The target is the chemoreceptor glutamine deamidase CheD from Thermodesulfobacteriota.

Target sequence: MIVEKGQFQITNSKGEILETEALGSCVALVARDREAGIYGLWIFVLPAERILTKRVPGTTSMFFASEGIDEFLNSLEEAGVSRERLEFFVAGGARFLEAPTIFDLGGVNTSMIRKLLRDRNLSLKGERCGLPFPCRVKINPKGDEIIFKISGEEEEKW

Starting minibinder sequence: MSTALKEFKKLFKEARKQLKKIEKKPKVDVDELRFLIFVLNYEIDEIYSKHIFTEEEEKEIVKEMKEFAKKYEEVMKKLQ

Backbone model:
């Protein structure tokens, strides 16, 4: 199942493979409760809705890190995760080399999700952000695999 | 020139046009400038995520970004 921008999905050890399309400046937040065998994948696009004077057409609260994080966490808990066992991983937030700072949406998104997790006493177990290439994330719950891929070439398991 | 690079250049042409409209208003609106920047970043991401640019194409993209940022900074200075 492809998880789209501004959406999340939750799966389990008997469930579907979750994967992203290519991530540019967007960030994928992965959550894993290894004991329960429950996985979440959420892709957000912007750090917060309140920065904008008008909503981008076709967006929901899940497009924004600060507006969407609690819904993602609540849905994981409803599926049976233990907050104490949750492991978090982030990927994406790509950036152009030598680009001006006003074009650093990837860095702003990455900084925001770090803050949101820290404020909730949740910590990242893994981070792969800020690369000058699009990347993808794939979760295979049957094999307990979280796979990070750069442009279809390099794979890294978490 | 790739189709993706042409789309990128077209995007910046339109963004420069919007920046000029904001600058010409009797009072420059910071919120309009912030909105322009966030929308532009979103649209850049839509193109970037669907294409792998060559090193030469990336240099052209960064050149477009630097030229826009320079003009953007000039407009921002008028608020001071």
């Amino acid at each position: 199942m492809i998880v789209e921008k501004g959406q999340f999905q939750i799966t389990n050890s008997k469930g579907e493979i979750l994967e992203t399309e290519a991530l540019g400046s967007c960030v994928a937040l992965v959550a894993r409760d290894r004991e329960a065998g429950i996985y979440g994948l959420w892709i957000f696009v912007l750090p917060a809705e309140r920065i904008l004077t008008k909503r981008v057409p076709g967006t929901t609260s899940m497009f924004f890190a600060s507006e969407g994080i609690d819904e993602f966490l609540n849905s994981l808990e409803e599926a049976g995760v233990s907050r104490e066992r949750l492991e978090f991983f982030v990927a994406g937030g790509a950036r152009f080399l030598e680009a001006p700072t006003i074009f650093d949406l990837g860095g702003v998104n990455t900084s925001m999700i770090r803050k949101l997790l820290r404020d909730r006493n949740l910590s990242l177990k893994g981070e792969r952000c800020g690369l000058p290439f699009p990347c993808r994330v794939k979760i295979n719950p049957k094999g307990d695999e979280i796979i990070f891929k750069i442009s279809g070439e390099e794979e890294e398991k978490w | 020139m790739s189709t993706a690079l042409k789309e990128f250049k077209k995007l910046f042409k339109e963004a420069r046009k919007q920046l000029k409209k904001i600058e010409k208003k009797p009072k420059v609106d910071v919120d309009e400038l912030r909105f322009l920047i966030f929308v532009l970043n979103y649209e850049i991401d839509e193109i970037y995520s669907k294409h792998i640019f060559t090193e030469e194409e990336e240099k052209e993209i960064v050149k477009e970004m630097k030229e826009f940022a320079k003009k953007y900074e000039e407009v921002m200075k008028k608020l001071q």

All structures and binding effects here were computed rather than measured, and they may be mistaken.

With F12V/I37L in the first round, predicted binding held steady. In the binder's helix 1, Phe12 had rested against the target's Phe103, a contact that the smaller valine did not maintain. In helix 2, Leu37 met the target's Ile102 as isoleucine had. A smaller side chain at one site and a reshaped one at the other thus appeared tolerable. The starting design remained the reference, the best design so far and the basis for the next swaps.

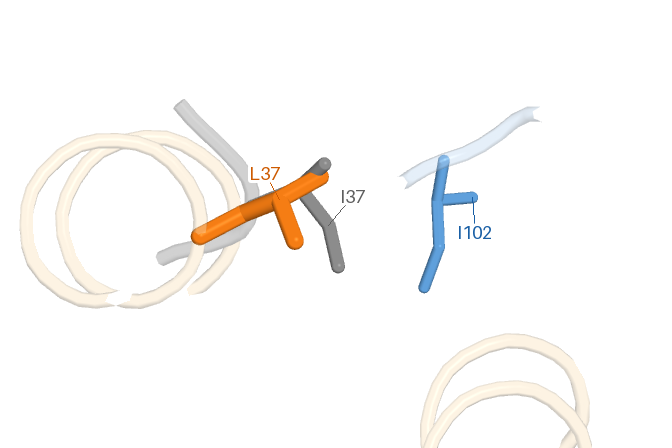
The I37L swap beside target Ile102, with the old side chain in gray, the new one in orange and the target in blue. Dashes in these pictures mark polar contacts in a single prediction; only those that persist from model to model count as bonds in the text.

Round two tested D45F/E46V, and the predicted outcome was a large loss of affinity. Both helix 2 carboxylates had formed salt bridges with the target's Lys5, and Asp45 had also hydrogen-bonded to the side chain and backbone of target Ser25. Phe45 reached the target's Ala94 and Phe96, while Val46 found no lasting partner. Added nonpolar contact apparently could not replace the polar network, and the swaps were dropped.

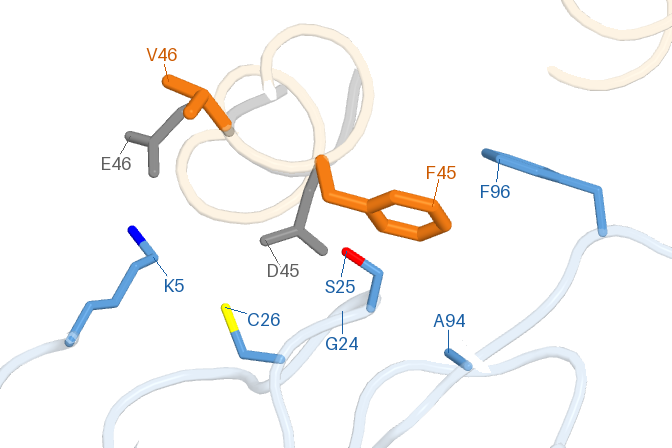
D45F/E46V with target Lys5, Gly24, Ser25, Ala94 and Phe96.

In round three, F53L helped binding in the model. Phe53, in a binder loop, had made no stable contact with the target. Leucine only grazed the target's Phe96, but the binder's Val62 in helix 3 now settled against that ring too. The smaller loop residue may have let its neighbours fit more closely. This design became the reference.

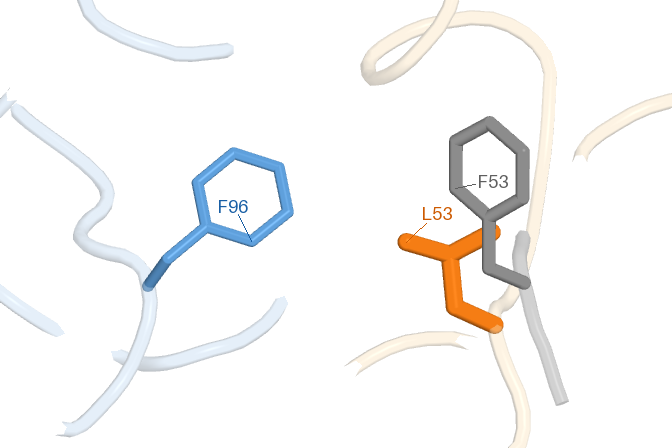
F53L beside target Phe96.

With D31N, computed binding stayed about level. Asp31 in the binder's helix 2 had only brushed the target's Thr53, and asparagine, similar in size but neutral, lay more fully against it. That closer contact brought no clear benefit, so the swap was not kept.

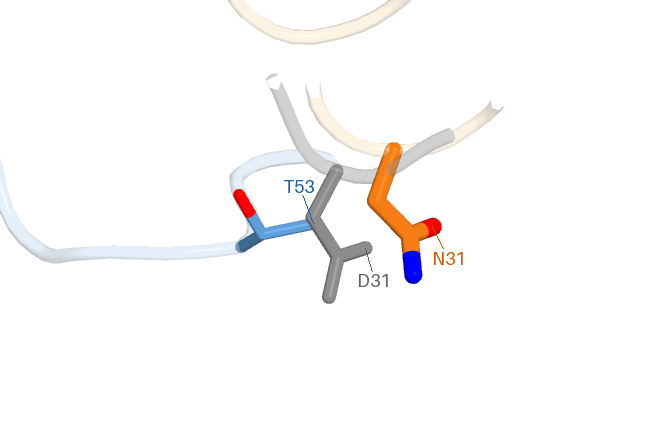
D31N beside target Thr53.

Next came N41L/V62M, for which the prediction was a steep drop in affinity. The binder's Asn41, in helix 2, had hydrogen-bonded to the backbone of target Ile102 while touching Phe103 and Leu105, and binder Val62 had leaned on target Phe96. The variant could not be placed reliably on the target, so its contacts were unknown. Leucine's inability to form the side-chain hydrogen bond was one possible cause, though the longer Met62 could also have contributed. The reference stood.

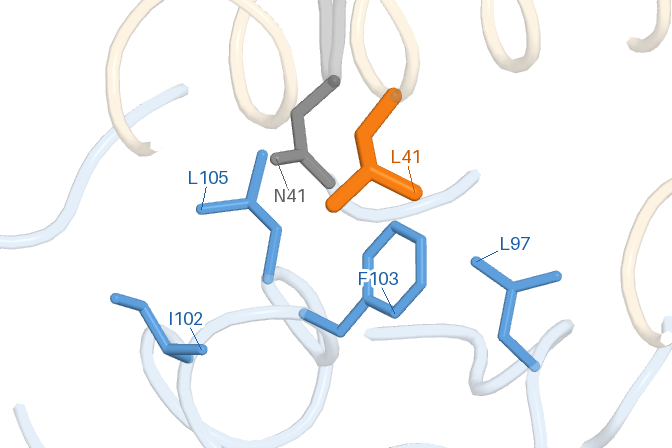
N41L among target Leu97, Ile102, Phe103 and Leu105.

In round six, I44F/E46R strongly hindered modelled binding. Ile44 in the binder's helix 2 had touched both Phe96 and Phe103 of the target, whereas phenylalanine kept only Phe96. Arg46 replaced a salt bridge to the target's Lys5 with a glancing contact between like charges. Either change could have been costly, and both were discarded.

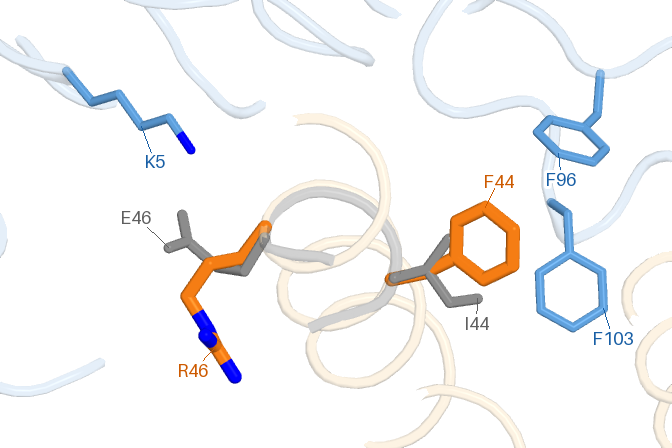
I44F/E46R with target Lys5, Phe96 and Phe103.

With F38W/Y42L, predicted binding improved. In helix 2, the binder's Phe38 had lain against target Leu46, Ile51 and Leu52; tryptophan kept Ile51 and reached Leu105. Binder position 42 switched from the target's Val45 to Leu46, and the binder's Asp31 gained a backbone hydrogen bond to target Thr53. The pair may have shared this hydrophobic patch more effectively, although neither swap could be credited alone. Both entered the reference.

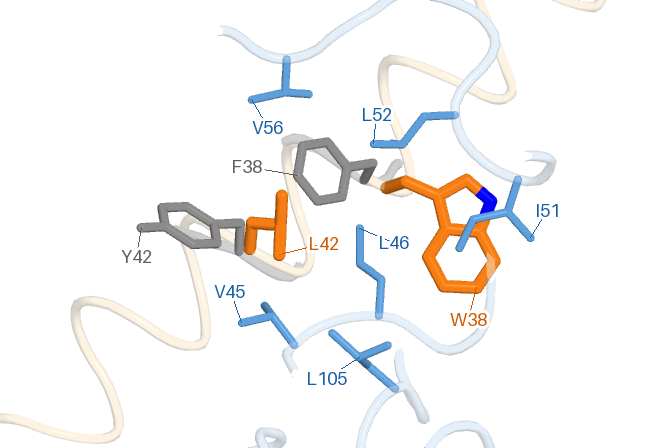
F38W/Y42L with target Val45, Leu46, Ile51, Leu52 and Leu105.

Round eight tried N41E alone, and the computed result was a large loss of affinity. Glutamate gave up the hydrogen bond to the backbone of target Ile102 and bonded to that of Leu97 instead. The binder shifted, losing contacts that included those from its Phe12 to target Phe103 and its Asp31 to target Thr53. An amide can donate a hydrogen bond and a carboxylate cannot, which suggested that neutral Asn41 helped hold the binder in position. Asparagine stayed.

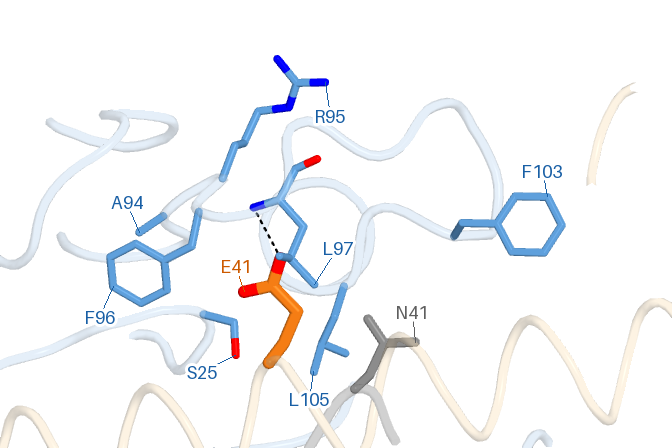
N41E among target Phe96, Leu97, Phe103 and Leu105.

For this binder, F35H/D45S was predicted to be roughly neutral. Phe35 in helix 2 had covered the target's Lys54 and Val56, while histidine only skimmed that loop. Ser45 lost the salt bridge to target Lys5 but preserved the hydrogen bonds to Ser25. Set beside round two, this suggested that the bridge was dispensable while those bonds and the binder's Glu46 remained. The reference did not change.

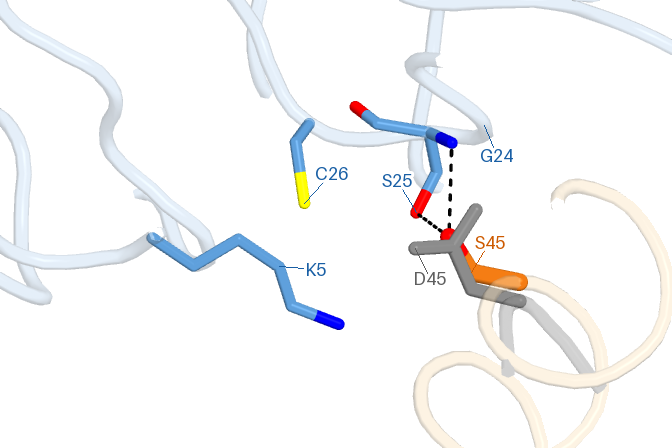
D45S with target Lys5, Gly24, Ser25 and Cys26.

With F35K/M65F, modelled binding weakened sharply. Lys35 made no lasting contact, perhaps because it brought a positive charge near the target's Lys54, and the backbone bond from binder Asp31 to target Thr53 disappeared. In helix 3, Phe65 kept methionine's contacts with target Phe96, Pro100 and Phe103 and added Ala99, though a rigid ring may have fitted less comfortably. The round could not separate these effects, and neither swap was retained.

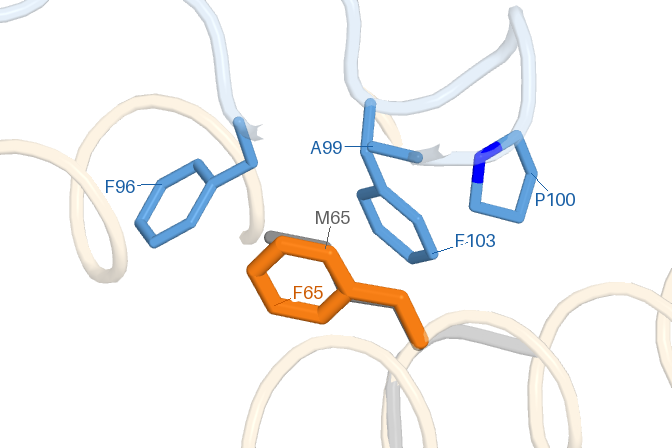
M65F among target Phe96, Ala99, Pro100 and Phe103.

Round eleven brought W38I, with little predicted change in affinity. Isoleucine let go of the target's Leu105 and touched Leu46, Ile51 and Leu52, as the original phenylalanine had. A large aromatic side chain therefore seemed unnecessary here, but without a clear gain the reference kept Trp38.

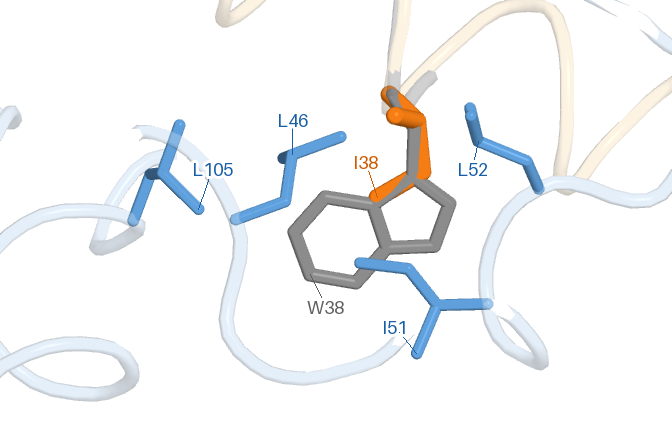
W38I with target Leu46, Ile51, Leu52 and Leu105.

In round twelve, W38T/Y48H helped computed binding. Thr38 traded tryptophan's nonpolar contacts for one with target Leu46 and a hydrogen bond to the backbone of Ile51. Farther along helix 2, His48 kept tyrosine's contact with target Phe96 and its bond to the Pro132 backbone, but gave up Gly24, Ala94, Phe133 and Pro134. Elsewhere, the binder's Phe8 and Ile37 met target Phe96 and Phe103, respectively, and its Phe35 gained a backbone bond to target Thr53. The smaller side chains may have let the binder seat better. Both swaps were carried into the new reference.

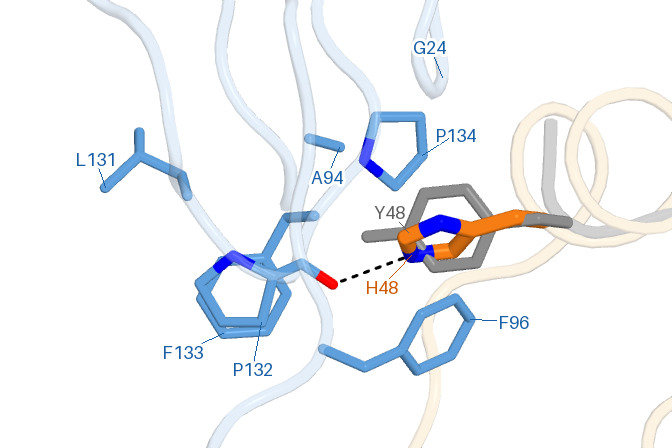
Y48H with target Gly24, Ala94, Phe96, Pro132, Phe133 and Pro134.

With M65N, predicted binding became far weaker. The binder's Met65 had nestled among the target's Phe96, Pro100 and Phe103. Asparagine kept only Phe103 of these and picked up Leu97, while the binder's Phe8 and Phe12 lost their hold on the target's rings. This lone swap suggested that a short polar side chain was a poor match for the hydrophobic cluster. Methionine stayed.

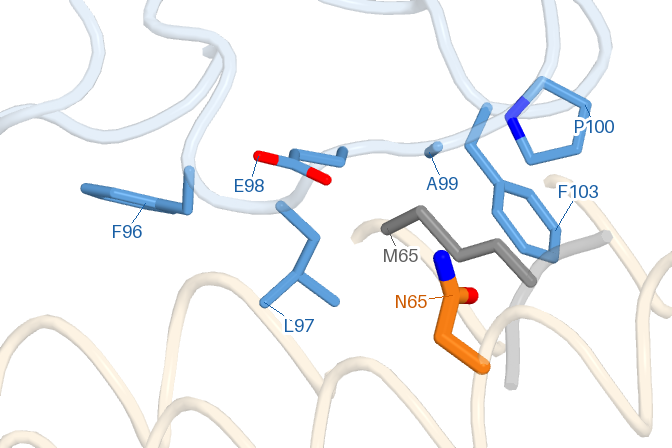
M65N among target Phe96, Leu97, Pro100 and Phe103.

Round fourteen paired D31N/E58K, and the expected affinity was about unchanged. Asn31 engaged the target's Thr53 just as aspartate had. In helix 3, Glu58 had scarcely reached target Pro132, whereas lysine hydrogen-bonded to its backbone. The binder's His48 lost its own bond to that backbone, so the gain was probably just an exchange of donors. The reference was retained.

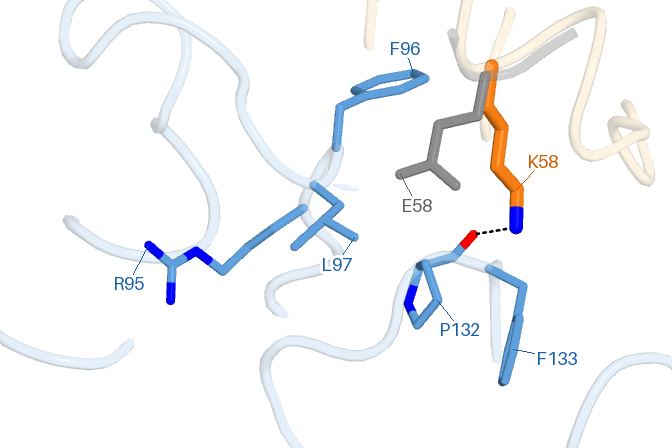
E58K near target Phe96, Pro132 and Phe133.

For this binder, F12P/I44L greatly hindered binding in the model. Pro12 lost the contact with target Phe103. Leu44 kept Phe103 but lost the target's Phe96, as did the binder's Val62. Because valine had given up the same position 12 contact without evident harm in round one, likelier causes were proline's tendency to disrupt a helix, the altered branching at position 44, or both. The swaps were set aside.

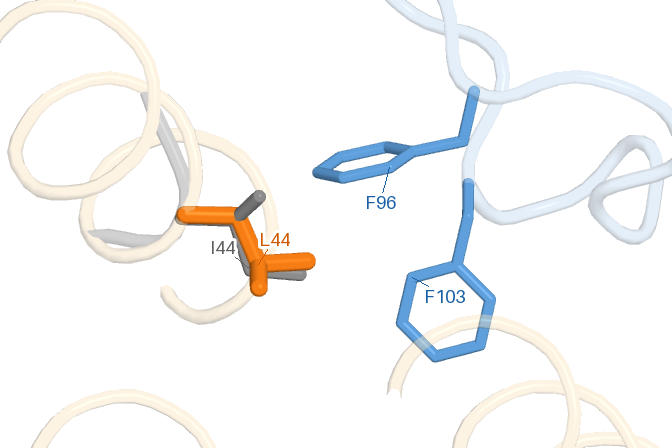
I44L beside target Phe96 and Phe103.

With N41I/A69D, computed binding weakened. Ile41 still touched the target's Phe103 and Leu105 but could not hydrogen-bond to the Ile102 backbone. In helix 3, Asp69 kept alanine's contacts with target Pro100 and Ile102, placing a charge against nonpolar side chains. Either the missing bond or the cost of stripping water from a carboxylate could have explained the decline. Neither swap went forward.

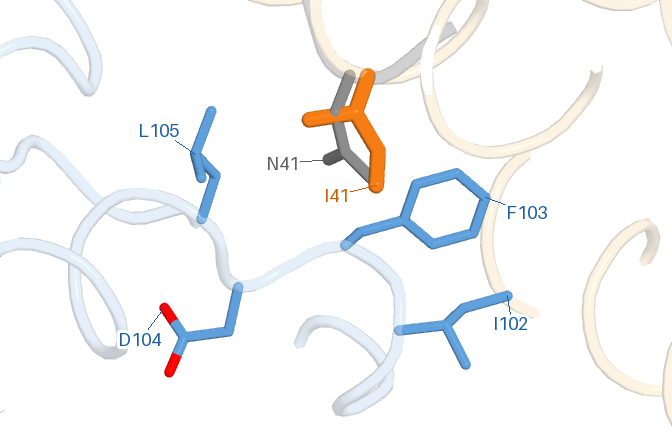
N41I with target Ile102, Phe103, Asp104 and Leu105.

Round seventeen tested E32D/E58K, and the predicted outcome was no appreciable change in affinity. In the binder's helix 2, Glu32 had only grazed the target's Lys54, while aspartate formed a salt bridge with it. Lys58 again took over the bond to the target's Pro132 backbone from binder His48. The new bridge brought no evident gain, which the contacts alone did not explain, and the reference held.

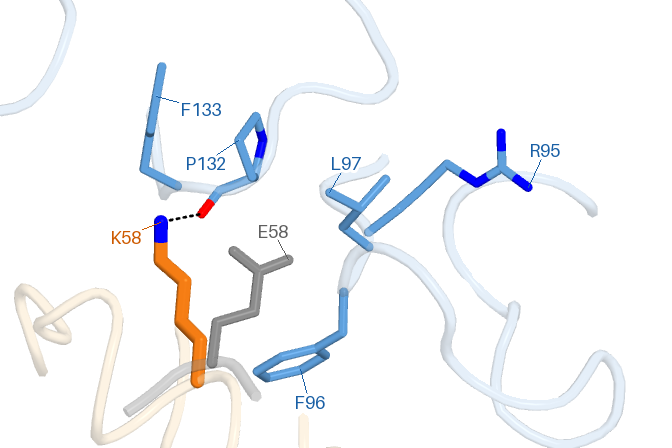
E58K with target Arg95, Phe96, Leu97, Pro132 and Phe133.

The best design overall was the reference from round twelve, which carried F38T/Y42L/Y48H/F53L relative to the start and was predicted to bind far better than the starting design.

Final sequence: MSTALKEFKKLFKEARKQLKKIEKKPKVDVDELRFLITVLNLEIDEIHSKHILTEEEEKEIVKEMKEFAKKYEEVMKKLQ

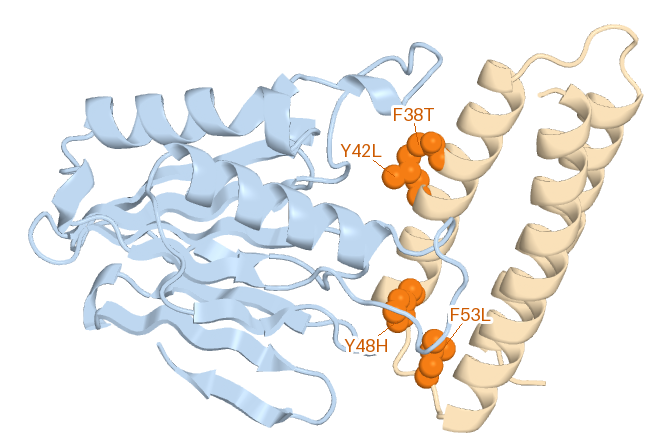
The whole final complex, with the target in pale blue, the binder in pale orange and the side chains that differ from the start as orange spheres.

Taken together, the predictions favored a binder that wrapped the target's Phe96, Pro100, Ile102 and Phe103 in nonpolar side chains. The evidence was clearest for the binder's long, flexible Met65, with Ile44 and the loop residue Leu53 alongside it. They also favored well-placed polar groups on helix 2: a neutral amide at position 41 for the target's Ile102 backbone, a small hydrogen-bonding residue at 45 for target Ser25, and probably an acid at 46 for target Lys5. Binder position 38 accepted varied side chains, and the best combination replaced the aromatics at 38, 42 and 48 with the smaller threonine, leucine and histidine.

The clearest things to avoid in the binder, according to single-swap predictions, were an acid at 41 and a short polar residue at 65. Paired swaps cautioned less directly against nonpolar residues at 41, phenylalanine at 44, 45 or 65, leucine at 44, replacing Glu46, lysine at 35, aspartate at 69 and proline in helix 1.